Nanobody variants against a bacterial alkaline-shock protein

The target is a bacterial alkaline-shock protein: MENNNFGQVKISNDVIATIAGLAAIEVEGVGTTSTFTDKLLKNNGVKIQIEEDEVILDVMIIIDYGISIPDIAFKVQENVKNTVETMTGLKVSQVNIHVQGINFKKEKVDKAEAK

The starting binder is a nanobody, numbered sequentially along its chain: QVQLVESGGGPVEAGGSLRLSCAASGRTFDIRAMAWFRQAPGKEREFLSVLFWRSGKTSIADSVKGRFTMSRDPAKITVYLQMNGLKPEDTAVYYCAALTSETLRSGPSGLSALDWGQGTQVTVSS

All structures and binding effects here are model predictions, and experiments might show otherwise.

The first variant changes the binder's Arg32 to Tyr in CDR1 and Leu111 to Gln in CDR3. Arg32 forms a salt bridge with target Glu26, and Leu111 rests on target Gly7, Val9, Met87 and Thr88. In the model, the pair appears to compromise binding, so the starting design remains the parent. The binder docks differently: Tyr32 hydrogen-bonds to target Glu26 and meets Thr83 and Met87, while Gln111 finds no stable partner. A polar amide may suit the leucine's largely nonpolar patch poorly.

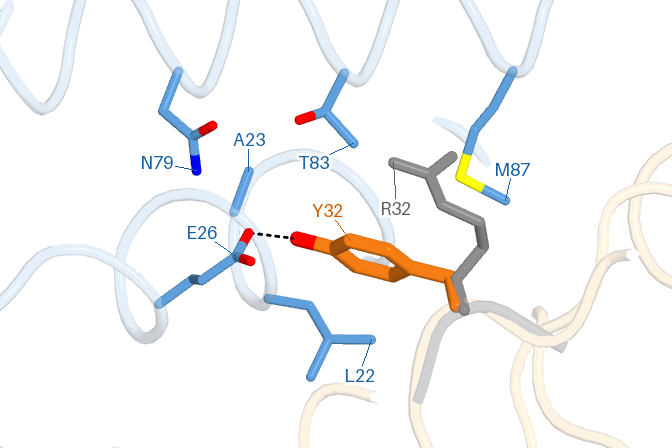
Arg32 to Tyr near target Glu26, Thr83 and Met87, with the old side chain gray, the new one orange and target residues blue. Throughout, dashed lines are the polar contacts of just the one model drawn; a bond that most other predictions lack is treated as absent in the text.

Next come Leu99 to Pro, Leu111 to Tyr and Leu114 to Ser, all in CDR3. Between them, these leucines cover target Val9, Thr83, Thr86, Met87 and Thr88. Relative to the parent, the set is likely to be very detrimental to binding, and it is dropped. The model cannot place the binder reliably, perhaps because so much aliphatic surface changes at once.

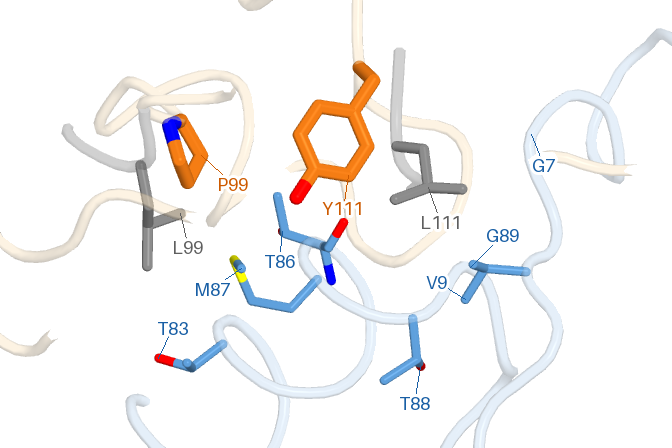
Leu111 to Tyr and Leu99 to Pro beside target Val9, Thr86 and Met87.

Another CDR3 variant combines Ser109 to Phe, Gly110 to Phe and Leu114 to Ile. Ser109 and the Gly110 backbone hydrogen-bond to target Glu85, and Leu114 lies against Thr86. With these mutations present, the binder's hold is predicted to loosen sharply, and the parent stays. No dependable complex emerges; adjacent aromatic rings may be awkward beside an acidic residue.

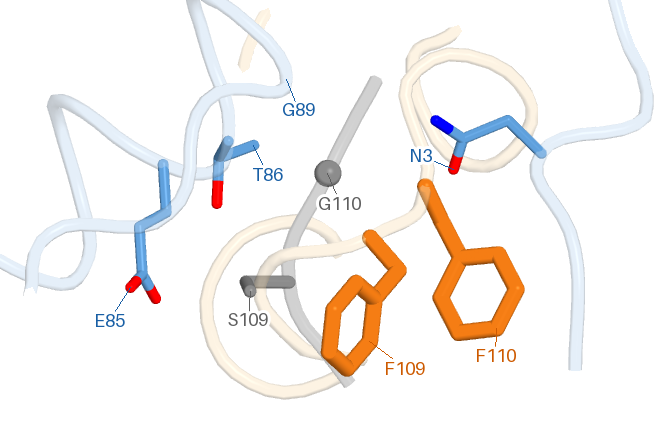
Gly110 to Phe and Ser109 to Phe near target Glu85, Thr86 and Gly89.

The binder is next altered by Arg32 to Leu and Phe52 to Tyr. Arg32 pairs with target Glu26, while Phe52, in CDR2, sits on target Leu22, Glu26 and Thr83. The predicted grip is greatly loosened, and both are discarded. The docking is uncertain, and either the lost charge or the added hydroxyl could be responsible.

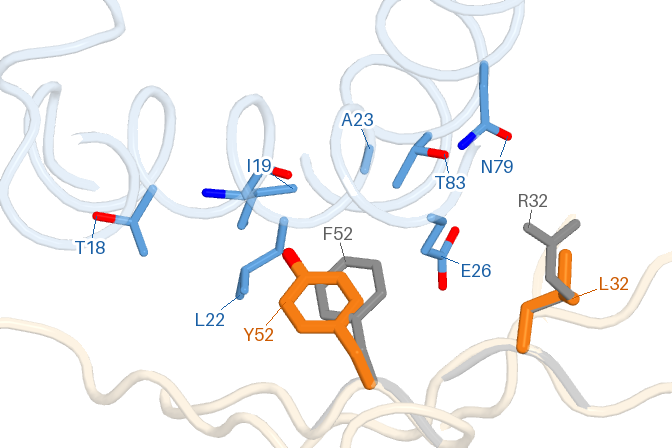
Phe52 to Tyr and Arg32 to Leu near target Leu22, Glu26 and Thr83.

Phe52 to Gly removes that ring and comes with Leu104 to Asn in CDR3, where the leucine touches target Asn82. The takeaway is that predicted binding deteriorates badly, so the parent stands. Gly52 only grazes target Leu22 and Glu26, and Asn104 has no lasting contact. The binder shifts, gaining CDR2 hydrogen bonds to Glu26 but losing its Arg32 salt bridge and the backbone bond from framework Phe47 to target Lys10. The ring may help seat the whole binder.

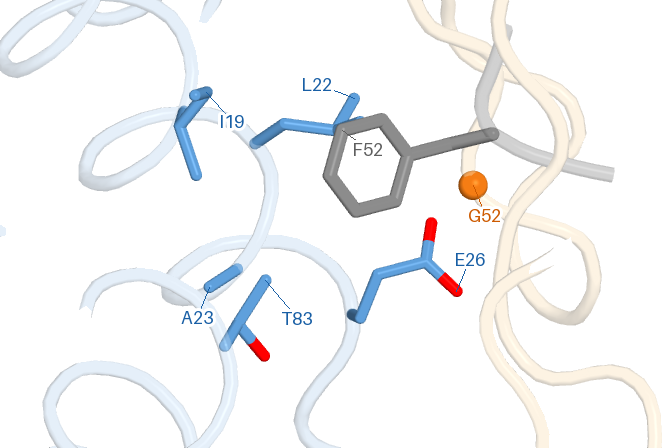
Phe52 to Gly beside target Leu22, Glu26 and Thr83.

Phe52 to Leu, Leu104 to Asp and Leu114 to Asn replace the residues facing target Leu22, Asn82 and Thr86, respectively. Together they weaken modelled binding severely and are not kept. With no trustworthy structure, it is unclear whether the smaller side chain at 52 or the polar CDR3 replacements matter more.

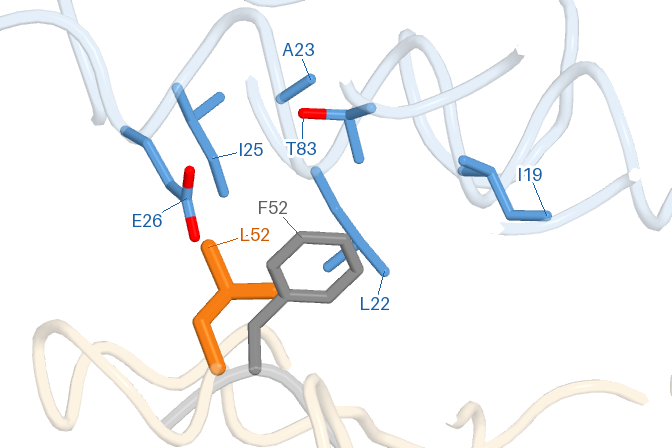
Phe52 to Leu near target Ile19, Leu22 and Glu26.

In CDR3, Thr103 to Phe joins Gly110 to Asn and Leu111 to Phe. Thr103 skims target Thr86, Gly110 bonds to Glu85, and Leu111 lies by Val9 and Met87. By the calculation, these appear to compromise binding heavily, leaving the parent unchanged. The model settles on no convincing arrangement, possibly because the added rings crowd the loop.

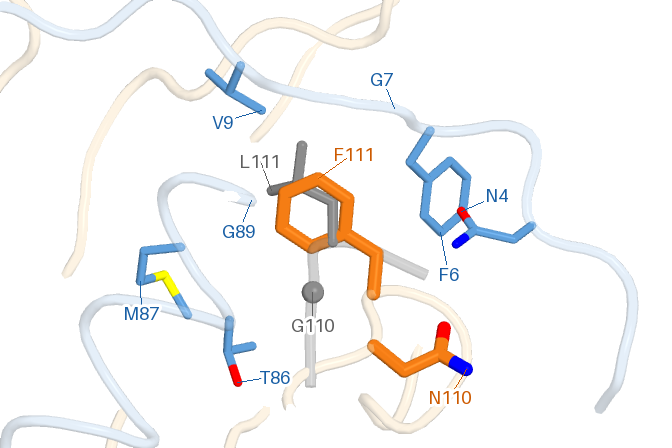
Leu111 to Phe and Gly110 to Asn near target Val9, Met87 and Gly89.

Ser59 to Ala changes a CDR2 residue lying against target Thr18. It is likely beneficial for binding, and this variant becomes the parent. Ala59 keeps that contact, binder Val50 reaches target Ile19, and binder Asp62 and the Leu104 backbone hydrogen-bond to target Ser12 and Asn82, respectively. The Arg32 salt bridge and Leu111's contact with target Thr88 disappear. Shedding a hydroxyl may let CDR2 settle more comfortably on this fairly nonpolar helix face.

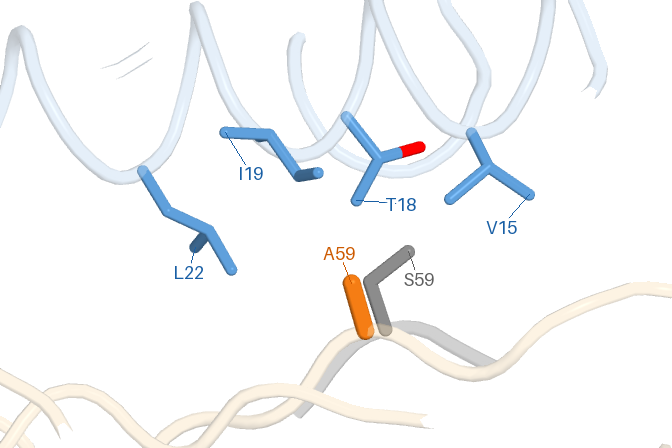
Ser59 to Ala beside target Val15, Thr18 and Ile19.

Phe52 to Gln is tried alone, on a parent whose ring covers target Leu22, Ala23, Glu26 and Thr83. With it, the binder's hold is expected to loosen drastically, and it is rejected. No reliable complex forms in the model. This isolates the position and suggests that a flexible amide cannot replace the flat hydrophobic ring.

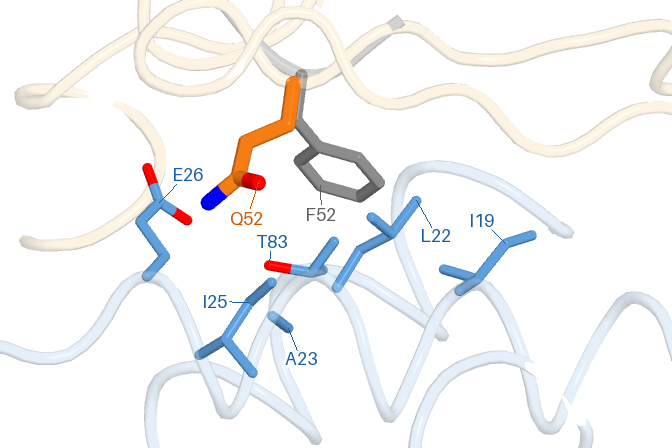
Phe52 to Gln among target Leu22, Ala23, Glu26 and Thr83.

The binder then receives Phe52 to Lys, Lys57 to His and Leu114 to Gln. Besides Phe52's site, these affect target Leu22 and Ile25, touched by Lys57 in CDR2, and Thr86, touched by Leu114. The computed grip is much looser, and the parent is retained. The placement is unresolved, though a charge at 52 would plausibly suit that nonpolar site poorly.

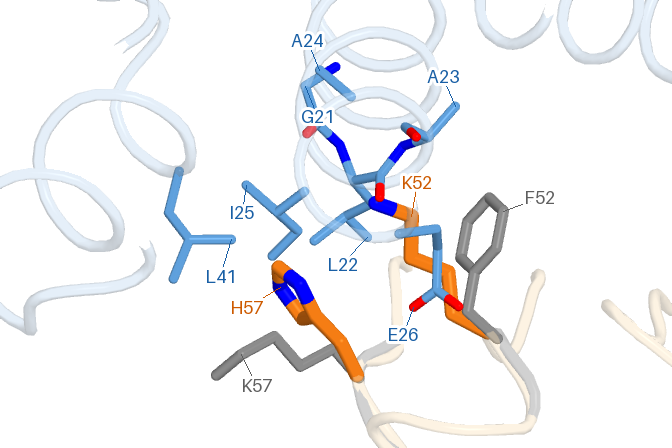
Phe52 to Lys and Lys57 to His near target Leu22, Ile25 and Glu26.

Ala59 to Gly trims the contact with target Thr18, while Gly107 to Ala changes a CDR3 residue with no regular partner. Here predicted binding holds about steady, and the parent stays. Gly59 just brushes Thr18, Ala107 stays free, and the binder's Val50 and Asp62 lose target Ile19 and Ser12. Lacking the hydroxyl may therefore matter more at 59 than having a methyl.

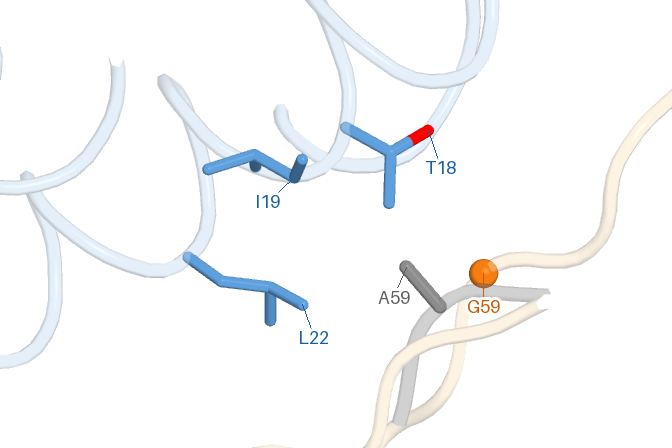
Ala59 to Gly next to target Thr18, Ile19 and Leu22.

Pro108 to Val concerns another CDR3 residue without a consistent target contact. It has little effect on predicted binding and is not adopted. Val108 also stays clear of the target, which probably explains the tolerance, although binder Leu104 loses its backbone bond to target Asn82.

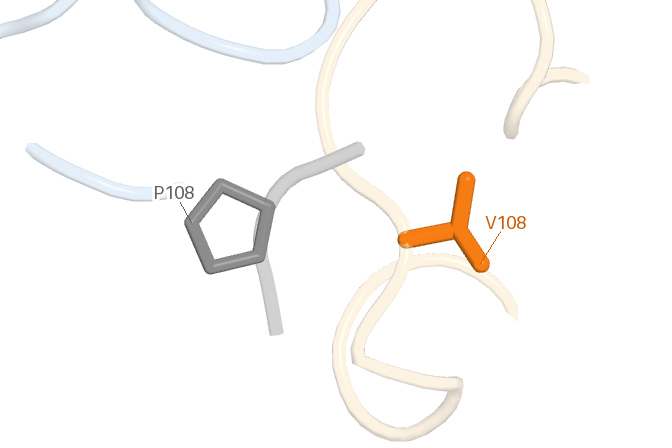
Pro108 to Val, with no target residue close enough to draw.

Ser55 to Lys in CDR2 is paired with Ala113 to Arg in CDR3. Ser55 hydrogen-bonds to target Glu26, and Ala113 lightly touches Thr86. In the model, the pair appears to boost binding, and both enter the parent. Lys55 bonds to the backbone of target Ile25 and, through its own backbone, to Glu26, while binder Lys57 leaves Ile25. Arg113 remains marginal. The contacts point to lysine's longer reach, but added positive charge from either mutation could help near the target's glutamates.

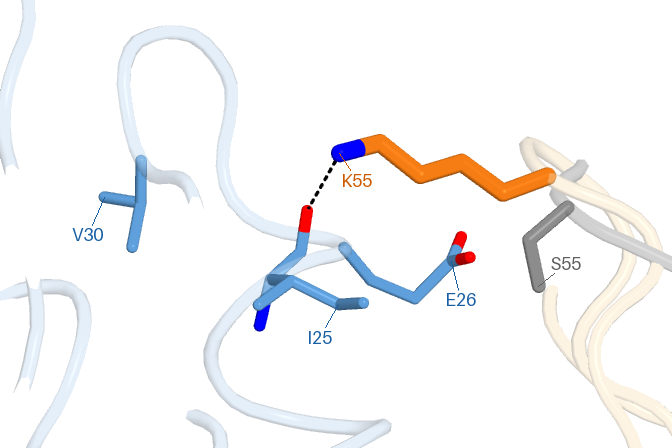
Ser55 to Lys beside target Ile25, Glu26 and Val30.

Thr103 to Ile, Leu104 to Ile and Gly110 to Glu all fall in CDR3. Thr103 now leans on target Thr86, Leu104 contacts Asn82, and Gly110 skims Glu85, Thr86 and Gly89. The set is likely about neutral for binding and is left out. Ile104 preserves the packing and backbone bond with Asn82, as might be expected of a conservative swap, while Ile103 and Glu110 only brush Thr86.

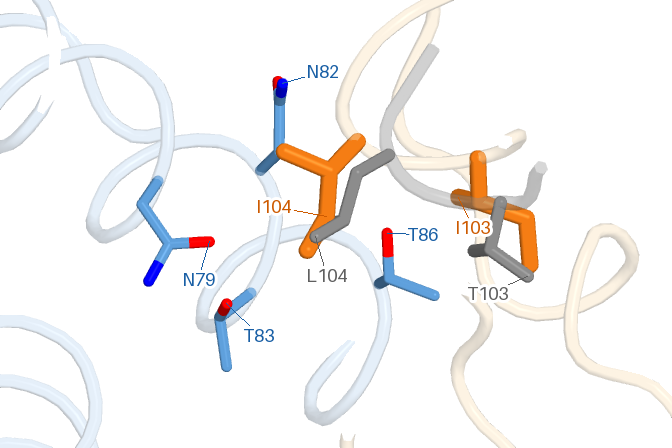
Leu104 to Ile and Thr103 to Ile near target Asn82 and Thr86.

Phe52 to Gln returns with Leu104 to Phe and Pro108 to Ile. Phe52 still spans target Leu22 to Glu26 and Thr83, Leu104 meets Asn82, and Pro108 grazes Glu85. With these present, the predicted hold loosens greatly, so the parent remains. Gln52 bonds to the backbone of target Leu22 and touches Glu26 but gives up Ala23 and Thr83. Phe104 meets target Asn82 and Thr83, and Ile108 is free. Binder Arg54 and Lys55 lose their backbone bonds to Glu26, suggesting again that the ring positions CDR2.

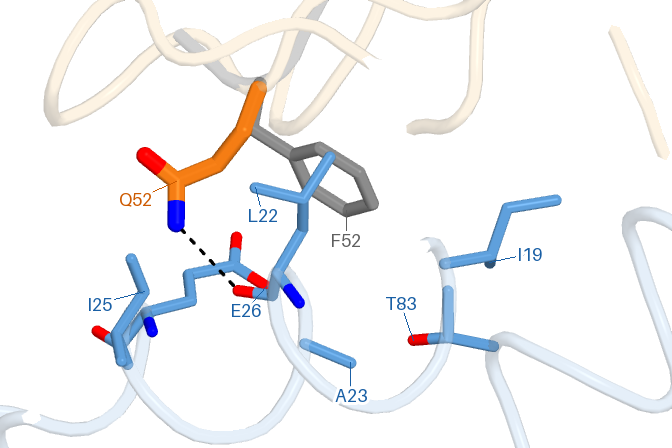
Phe52 to Gln near target Leu22, Ala23 and Glu26.

The binder is altered by Phe52 to Tyr, Ser112 to Tyr and Arg113 to Leu. Phe52 occupies its usual site, while in CDR3 Ser112 touches target Phe6 and Arg113 skims Thr86. The modelled grip is far looser, and the variant is set aside. The old contacts persist, and Tyr52 even bonds to the backbone of target Ile19. Binder Arg54 trades its backbone bond to target Glu26 for a salt bridge, and binder Asp62 nears the like-charged target Asp14. These changes do not clearly explain so large a loss.

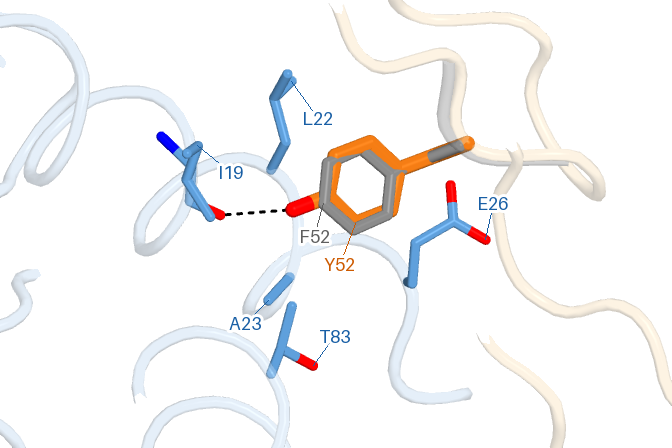
Phe52 to Tyr among target Ile19, Leu22, Glu26 and Thr83.

Lys55 to Ala, Ala59 to Ser and Ser112 to Asp replace residues contacting target Ile25 and Glu26, Thr18, and Phe6, respectively. The upshot is that predicted binding deteriorates, and the parent is kept. Ala55 loses the hydrogen bonds, Ser59 still meets Thr18, and Asp112 leaves Phe6. Binder Arg32 regains its salt bridge without rescuing the variant. Undoing earlier changes at 55 and 59 may account for the loss, though the added acid could contribute.

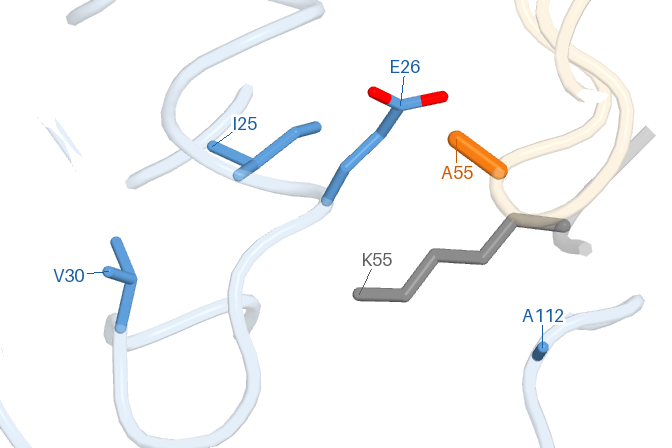
Lys55 to Ala beside target Ile25 and Glu26.

Leu99 to Arg, Glu102 to Gly and Gly110 to Arg reshape CDR3. Leu99 lies on target Thr83, Thr86 and Met87, Glu102 has no stable partner, and Gly110 skims Glu85, Thr86 and Gly89. The combination improves predicted binding and is carried forward. Arg99 hydrogen-bonds to target Asn79 and Thr83. Arg110 stretches along target Glu85, Gly89, Leu90 and Lys91, bonding to the Gly89 backbone, and Gly102 stays free. Binder Arg113 now forms a salt bridge with Glu85, while Leu111 moves from target Met87 to Val9. Long, positive hydrogen-bond donors seem to suit this polar stretch, but no mutation can be credited alone.

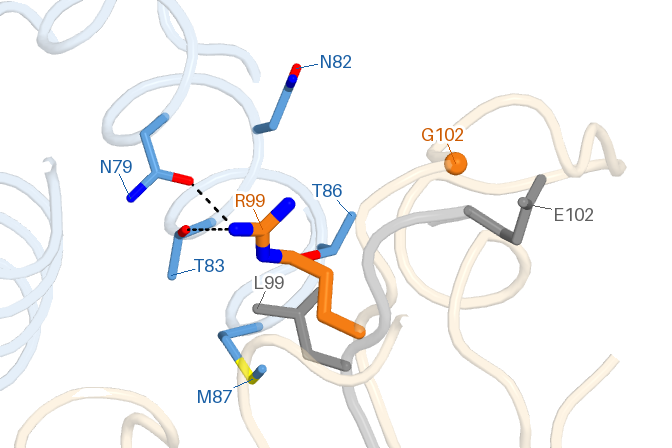
Leu99 to Arg and Glu102 to Gly near target Asn79, Thr83 and Thr86.

This variant is the best overall, with a confidently modelled interface and far better predicted binding than the start. It carries Lys55, Ala59, Arg99, Gly102, Arg110 and Arg113: QVQLVESGGGPVEAGGSLRLSCAASGRTFDIRAMAWFRQAPGKEREFLSVLFWRKGKTAIADSVKGRFTMSRDPAKITVYLQMNGLKPEDTAVYYCAARTSGTLRSGPSRLSRLDWGQGTQVTVSS

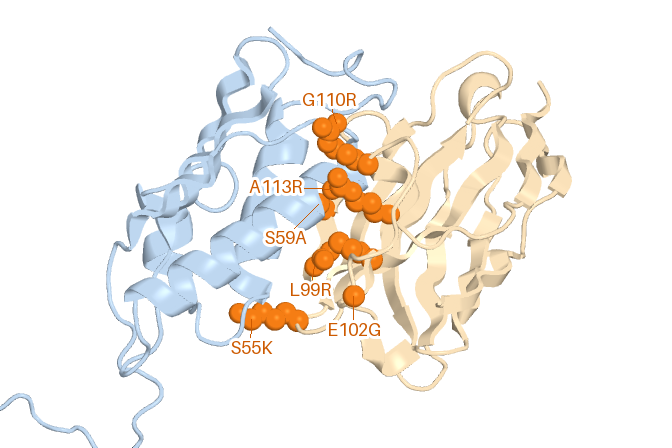
The final complex, with the target pale blue, the binder pale orange and side chains that differ from the start as orange spheres.

The predictions favor a hydrophobic center with positive residues around it. Binder Phe52 covers target Ile19, Leu22, Ala23, Glu26 and Thr83, and every variant replacing it fares far worse, even with tyrosine. The unmutated framework adds backbone bonds from Arg45 and Phe47 to target Lys10, while binder Ala35, Phe37 and Val50 surround target Met87. On the binder, the favored choices are a small residue without a hydroxyl at 59, lysine at 55 facing target Ile25 and Glu26, and arginines at 99, 110 and 113 along the target's Asn79 to Lys91 stretch. Leucines at 111 and 114 are best kept, and multiple new aromatics in CDR3 avoided, although that evidence comes only from combined mutations. Binder positions 107 and 108 appear tolerant, and the Arg32 salt bridge seems dispensable.